User: The target is the Fe-containing alcohol dehydrogenase-like C-terminal domain-containing protein from Opisthokonta.

Target sequence: MLLAATLAGVGFGNAGVHLCHGMSYPISSQNPGYKHQGYDVDHPIIPHGVSVAVTAPAVFRFTAASNPDRHLAAAEAFGVDISNVKRESAGEVLGEALAKFLVELGDQPRGLKDLGFKHEDIDSLVEGTIPQQRVLMLAPNLSAELDREREELRGLLEQSMEY

Starting minibinder: SPRKELKFIYRYTKDPILRRVAGELIELVDEGVSDRNLERAVARGLRRLARRSKDPVIRELAREALESGHYFIYFVLYMMIYIVINQ

A model of the two together, with the target as the first chain:
């Protein structure tokens, strides 16, 4: 009973955050050589915050069906005129608005490509994400069936390559 | 503009501590504080949320944002995601 209530309360409410967090582990650990502007270190590093934020636009697109009206309200907060935006477009509109917000902050890479990842790295990133089950089990939109989970994660990472 | 994202959080959150933190941050933005001082203020707000919020999800998200090193980005990201999806 306590576990079921915990999963229900945390899983749905945190789905987007847990997807970003799960993917951040292999993004950080498999860094192809990225050096972040302003870090005074003598080696490549992807800051944890950068590795989490880079997939966020794709994740919002993935979660839009769960609450399209709330996604549109968030897009309006980012300055989008939503008066003629269809509910089916809520995820795309919010994803684009978030991507613009991250870029306008000035030092957030515009996707995995800007971190130095290439398309052939995506399968390795998917396999690095799969073991993060403590975090991923809290993401109810993600399939529990392993082959479909791989496909969904691959899709999110592919959408995060460039934006 | 950080003001629009903070206003969204302020308006739509059901958590009184998160609303107070967002309101205080809006005041600092309106006063024209530097990005560095805003970042420090967000970190203080996140610590307050992690200790004092009655919502266990907001406490967890605040702790995760504090680990990021980019406090404003993750405050906005995590709290907006939570509000959009869960509230």
């Amino acid at each position: 009973m306590l576990l079921a209530a915990t999963l229900a309360g945390v899983g749905f409410g945190n789905a987007g955050v847990h997807l970003c967090h799960g993917m951040s582990y292999p993004i950080s650990s498999q860094n192809p050589g990225y050096k972040h502007q302003g870090y005074d270190v003598d080696h490549p590093i992807i800051p944890h915050g950068v590795s989490v934020a880079v997939t966020a636009p794709a994740v919002f697109r993935f979660t839009a069906a769960s609450n399209p009206d709330r996604h549109l309200a968030a897009a309006e907060a980012f300055g989008v005129d939503i008066s003629n935006v269809k509910r089916e477009s809520a995820g795309e509109v919010l994803g684009e608005a978030l991507a613009k917000f991250l870029v306008e902050l000035g030092d957030q890479p515009r996707g995995l490509k800007d971190l130095g990842f290439k398309h052939e790295d995506i399968d390795s990133l998917v396999e690095g994400t799969i073991p993060q089950q403590r975090v991923l089990m809290l993401a109810p939109n993600l399939s529990a069936e392993l082959d479909r989970e791989r496909e969904e994660l691959r899709g999110l990472l592919e959408q995060s390559m460039e934006y | 503009s950080p003001r629009k994202e903070l206003k969204f959080i302020y308006r739509y959150t059901k958590d009184p501590i998160l609303r107070r933190v967002a309101g205080e941050l809006i005041e600092l933005v309106d006063e024209g504080v530097s990005d560095r001082n805003l970042e420090r203020a967000v970190a203080r707000g996140l610590r307050r949320l992690a200790r004092r919020s009655k919502d266990p999800v907001i406490r967890e998200l605040a702790r995760e944002a504090l680990e990021s090193g980019h406090y404003f980005i993750y405050f906005v990201l995590y709290m907006m995601i939570y509000i959009v999806i869960n509230q």

Expert: The structures and binding effects described here may be plausible, but all are predicted rather than measured.

User: The first trial gives the binder aspartate in place of Glu60 and arginine in place of Met80. How does it fare?

Expert: It ranks lower than the start, which remains the working design. Glu60 has no stable contact, while Met80 rests against target Phe78. The variant cannot be placed reliably on the target. A charge beside that aromatic ring is a plausible cause, though the two mutations are not separated.

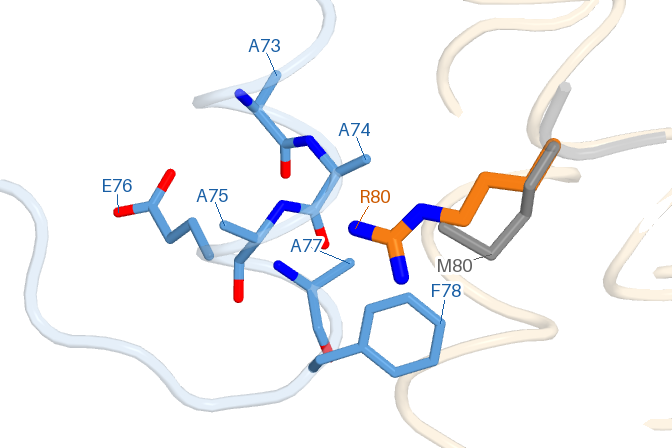
Arginine in place of Met80, overlaid on the earlier pose near target Ala74 and Phe78, with the old side chain gray, the new one orange and target residues blue. The close-ups each come from a single predicted structure, whose polar contacts are dashed; the text follows the consensus of the predictions, so the two can differ.

User: What about glutamine in place of Glu60?

Expert: The ranking is about the same. Glutamine only grazes target Met1, so the charge here seems to matter little. The mutation is not kept.

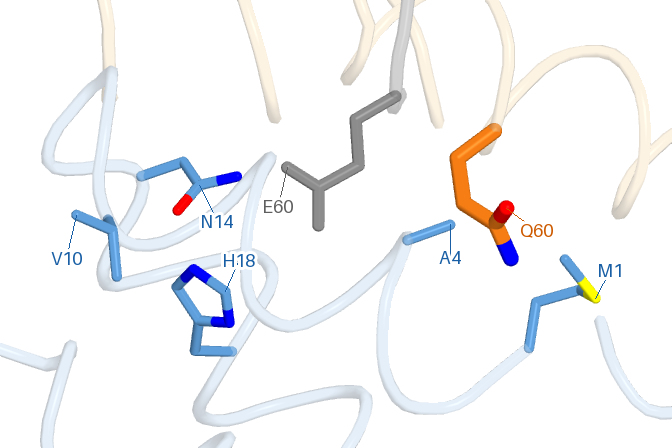
Glutamine in place of Glu60, with target Met1 and Ala4.

User: And phenylalanine in place of Tyr78, with lysine in place of Ile85?

Expert: That pair ranks lower and is dropped. In the binder's fifth helix, Tyr78 lies against target Val17 and Val52, and Ile85 against target Thr63. No dependable binding arrangement emerges for the variant. Lysine may be a poor substitute for a nonpolar contact, but this trial cannot assign blame.

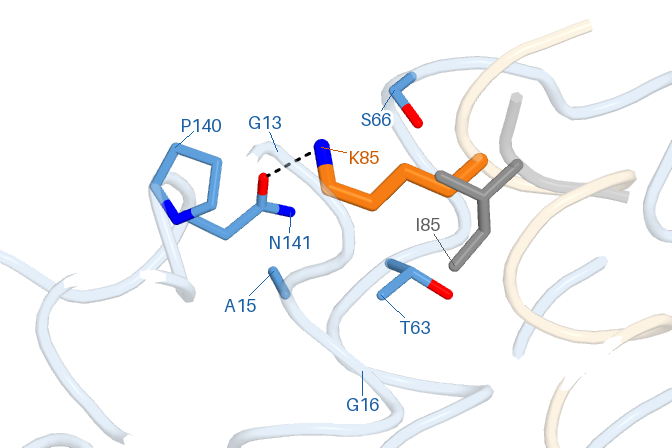
Lysine in place of Ile85, with target Gly16 and Thr63.

User: Suppose it has phenylalanine in place of Leu61 and lysine in place of Val84?

Expert: It ranks lower, so the working design stands. Leu61 touches target Val17, while Val84 sits against target Arg70 and His71 and hydrogen-bonds through its backbone to target Asn67. The variant's placement is uncertain. The larger ring could crowd the interface, or lysine could repel the arginine.

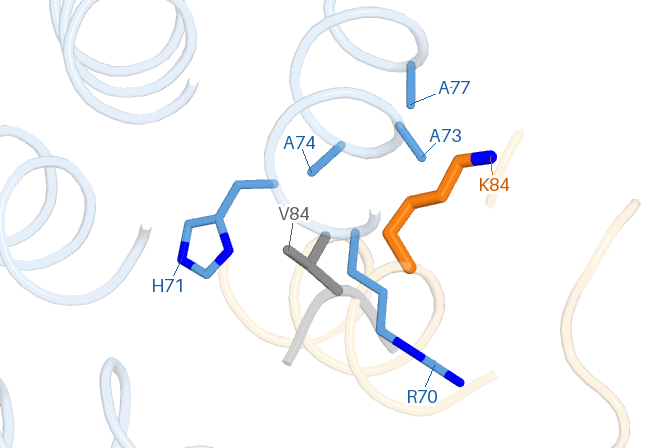
Lysine in place of Val84, with target Arg70 and His71.

User: How about methionine in place of Glu5 and tyrosine in place of Ile81?

Expert: The rank hardly moves, and neither is kept. Met5, in the first helix, adds target Ala77 to the existing Phe78 and Phe101 contacts. Tyr81 retains target Phe60 but trades Gly16 and Val17 for Val59. Elsewhere the first helix gains contacts while the binder's tail loses some, so the effects may cancel.

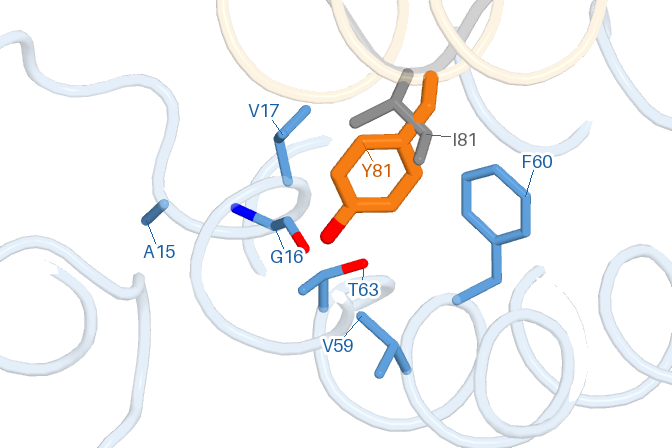
Tyrosine in place of Ile81, with target Val59 and Phe60.

User: What does glutamine in place of Glu60 do alongside tyrosine in place of Phe72?

Expert: Together they rank about level with the working design, which stays. Gln60 brushes target Met1, Leu3 and Ala5, and neither ring at position 72 holds a steady contact. The binder shifts, parting its Glu5 from target Phe78 and its Asn86 from target Gly13.

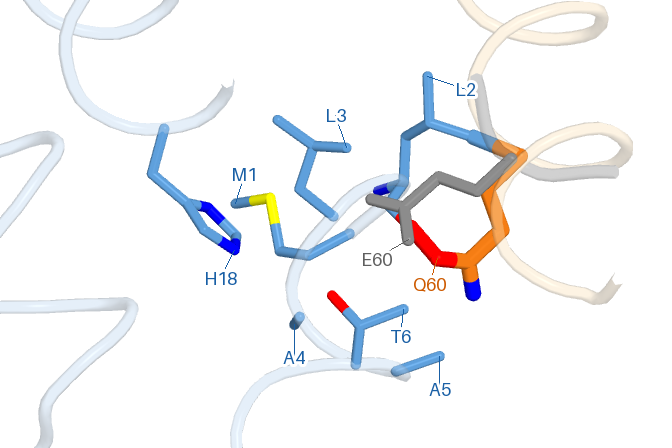
Glutamine in place of Glu60, with target Met1, Leu3 and Ala5.

User: And phenylalanine in place of Tyr78, with methionine in place of Ile81?

Expert: This ranks far higher and becomes the working design. Phe78 keeps target Val52 but leaves Val17. Met81 retains target Val17 and Phe60 and exchanges Gly16 for Cys20 and Ala56, suggesting that a longer, flexible chain fits this hydrophobic patch better. Binder Lys4 and Glu64 also reach target Ala77 and His21, respectively, while binder Glu5 loses target Phe101. The credit belongs to the pair.

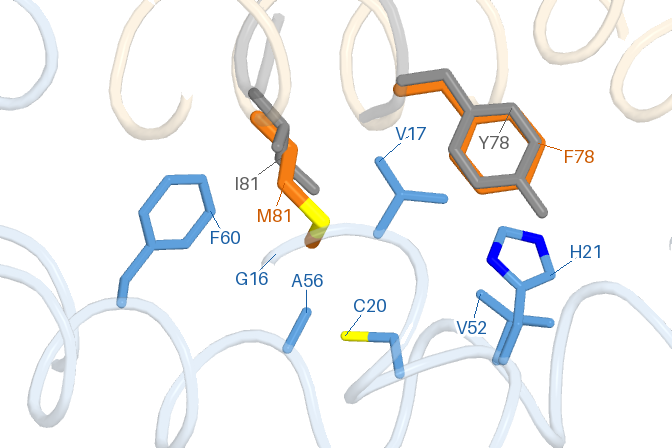
Methionine in place of Ile81 and phenylalanine in place of Tyr78, with target Cys20, Val52, Ala56 and Phe60.

User: What about tyrosine in place of Phe72 on its own?

Expert: It ranks far higher and is carried forward. Where phenylalanine has no lasting contact, Tyr72 leans on target Phe101, and binder Glu5 regains that same partner. The hydroxyl may help position the ring, though no hydrogen bond to the target appears. This mutation brings no gain in the earlier pairing with Gln60, so its value seems to depend on the surrounding sequence.

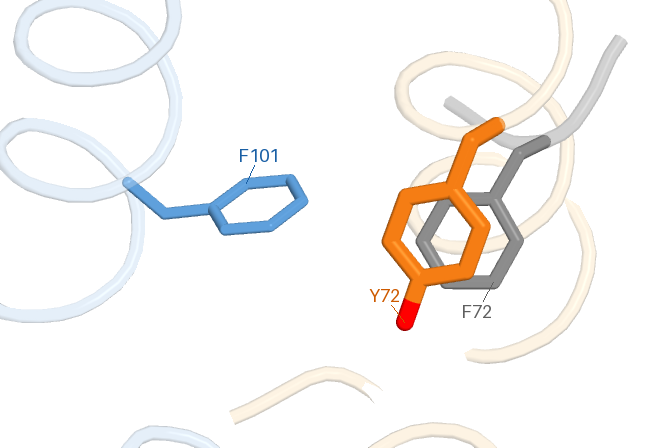
Tyrosine in place of Phe72, with target Phe101.

User: What happens with glycine in place of Tyr74?

Expert: The variant ranks far lower and is set aside. Tyr74 covers target Gly49 and Ala53 and hydrogen-bonds to the target's Gln108 and Val50 backbone. Glycine holds none of these. The binder shifts, and its Lys4, Glu64 and Val76 lose contacts too. The ring probably acts as an anchor, and glycine may also loosen the helix.

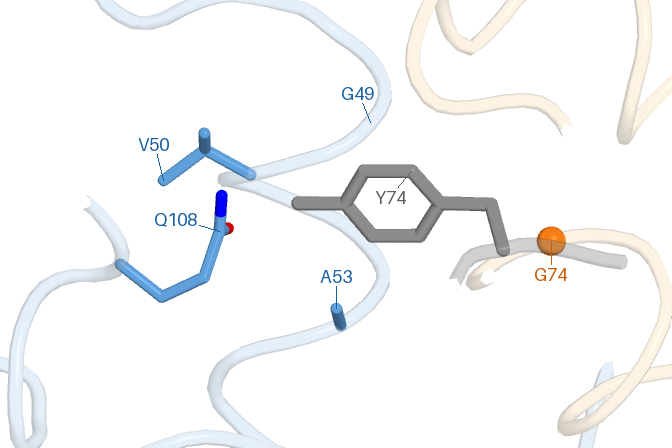
Glycine in place of Tyr74, with target Gly49, Val50, Ala53 and Gln108.

User: And isoleucine in place of Glu60?

Expert: There is no real change in rank, so glutamate stays. Neither side chain engages the target consistently, which suggests a tolerant spot on the fourth helix.

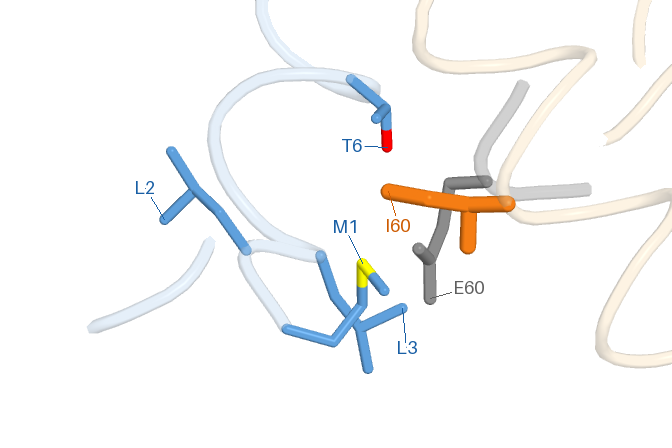
Isoleucine in place of Glu60, with target Met1 and Leu3.

User: How does methionine in place of Gln87 do?

Expert: It ranks lower and is not kept. At the binder's tip, Gln87 only skims target Arg70, whereas Met87 hydrogen-bonds to it through the backbone. These contacts do not explain the drop.

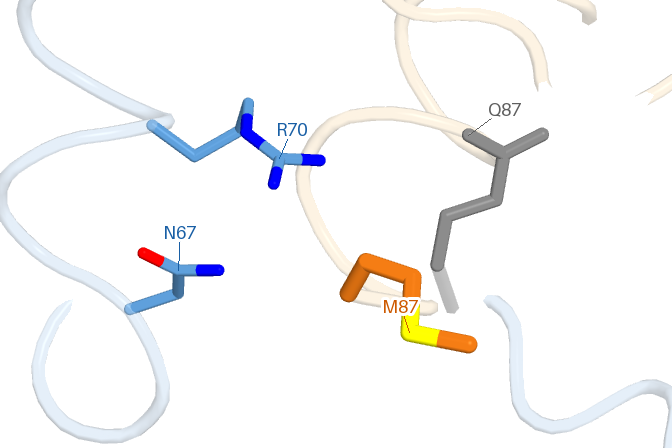
Methionine in place of Gln87, with target Asn67 and Arg70.

User: What about histidine in place of Ile73, with tyrosine in place of Phe78?

Expert: The pair ranks higher, and both enter the working design. His73 preserves isoleucine's contacts with target Phe101 and Leu105 and adds a hydrogen bond to target Glu104. A polar ring seems suited to this border between nonpolar and charged surface. Position 78 touches target Val52 either way. Binder His70 also meets target Leu105, and binder Tyr74 bonds to the target's Gly49 backbone. Neither mutation's share is isolated.

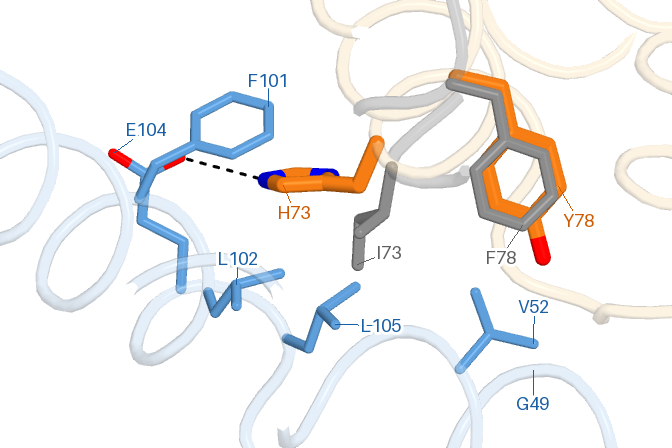
Histidine in place of Ile73 and tyrosine in place of Phe78, with target Val52, Phe101, Glu104 and Leu105.

User: And glutamine in place of Tyr12, with threonine in place of Gln87?

Expert: The ranking holds roughly steady, and neither is adopted. Tyr12 lies against target Arg70 and Ala73, while Gln12 scarcely reaches the arginine. Thr87 hydrogen-bonds to that arginine, perhaps offsetting the packing lost here and at binder Phe8, Met80 and Met81.

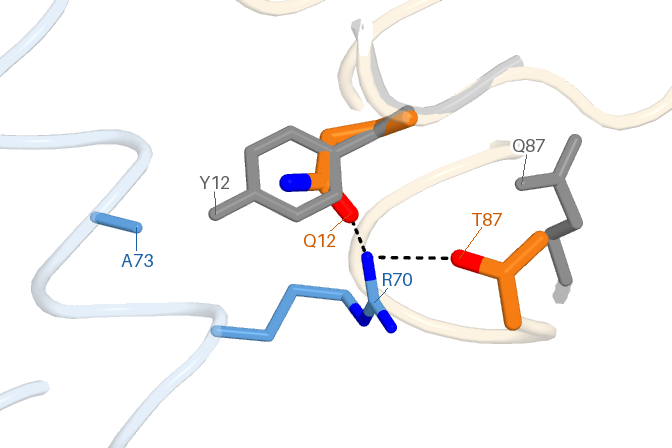
Glutamine in place of Tyr12 and threonine in place of Gln87, with target Arg70 and Ala73.

User: What comes of alanine in place of Ile85?

Expert: It ranks about the same, so isoleucine remains. Ile85 touches target Gly16, Phe60 and Thr63, and alanine keeps only Thr63. Binder Tyr82 picks up target Val17, while binder Asn86 loses its packing against target Asn14. Bulk at position 85 appears dispensable.

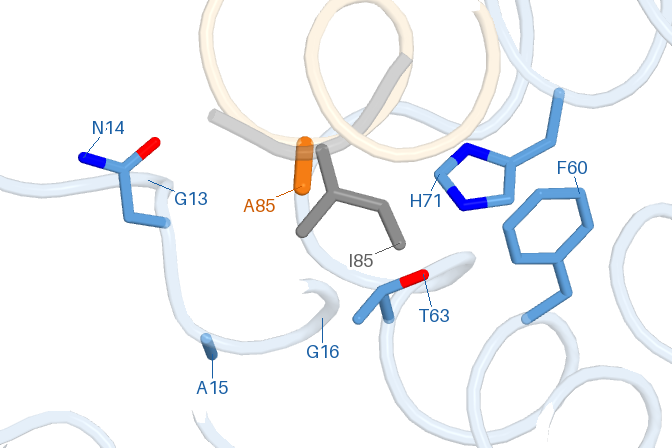
Alanine in place of Ile85, with target Gly16, Phe60 and Thr63.

User: How about threonine in place of Glu64 and asparagine in place of His73?

Expert: This combination ranks lower and is discarded. Glu64 hydrogen-bonds to target His21 and His48. Threonine keeps only the His21 bond, though it touches target His48 and Val52. Asn73 still meets target Phe101 and Leu105 but loses Glu104. Despite a new bond from binder Tyr78 to the target's Gly49 backbone, replacing the one from Tyr74, the shorter reach at either mutated site could explain the decline.

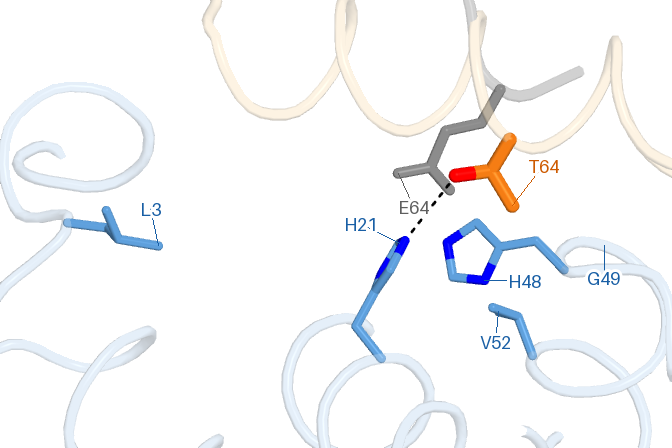
Threonine in place of Glu64, with target His21, His48 and Val52.

User: And valine in place of Glu5?

Expert: The rank is essentially unchanged, and glutamate stays. Valine keeps target Phe78 and swaps Phe101 for Ala77, so an acid does not seem necessary here.

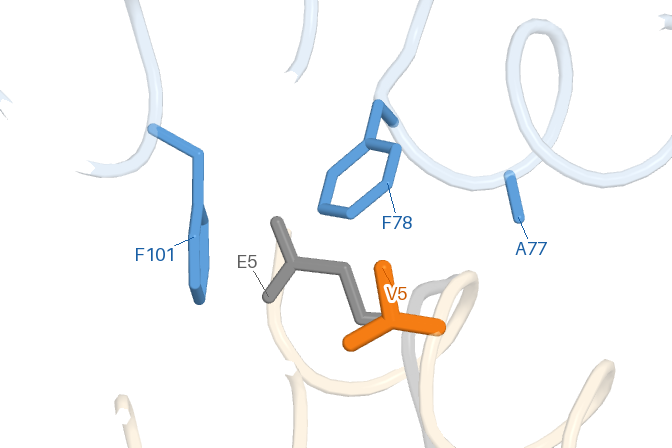
Valine in place of Glu5, with target Ala77, Phe78 and Phe101.

User: Which design is best overall, and what does this target want from a binder?

Expert: The best has tyrosine in place of Phe72, histidine in place of Ile73 and methionine in place of Ile81, with position 78 back to tyrosine. It ranks far higher than the start, and its interface is predicted with confidence.

Its sequence: SPRKELKFIYRYTKDPILRRVAGELIELVDEGVSDRNLERAVARGLRRLARRSKDPVIRELAREALESGHYYHYFVLYMMMYIVINQ

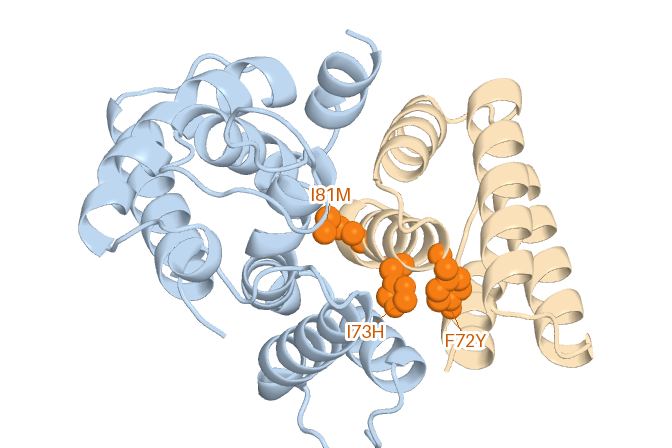
The whole complex, with the target pale blue, the binder pale orange and side chains that differ from the start as orange spheres.

The predictions favor an interface carried by the binder's fifth helix. Its nonpolar side chains meet the target's helices: Met80 at target Phe78, flexible Met81 among target Val17, Cys20, Ala56 and Phe60, and Val84 beside target Arg70 and His71. Rings are favored nearby, with Tyr72 against target Phe101, Tyr74 over target Gly49, and tyrosine or phenylalanine at position 78 against target Val52. Hydrogen bonds from binder His73 to target Glu104, and from binder Glu64 to target His21 and His48, also appear useful. Of these preferences, only Tyr72 and Tyr74 rest on single mutations.

Binder positions 5, 12 and 60 tolerate the substitutions that left the rank level, and position 85 accepts alanine. The predictions argue against glycine at 74 and methionine at 87 and, on the weaker evidence of paired mutations, against positive charges at 80, 84 and 85 or shorter side chains at 64 and 73.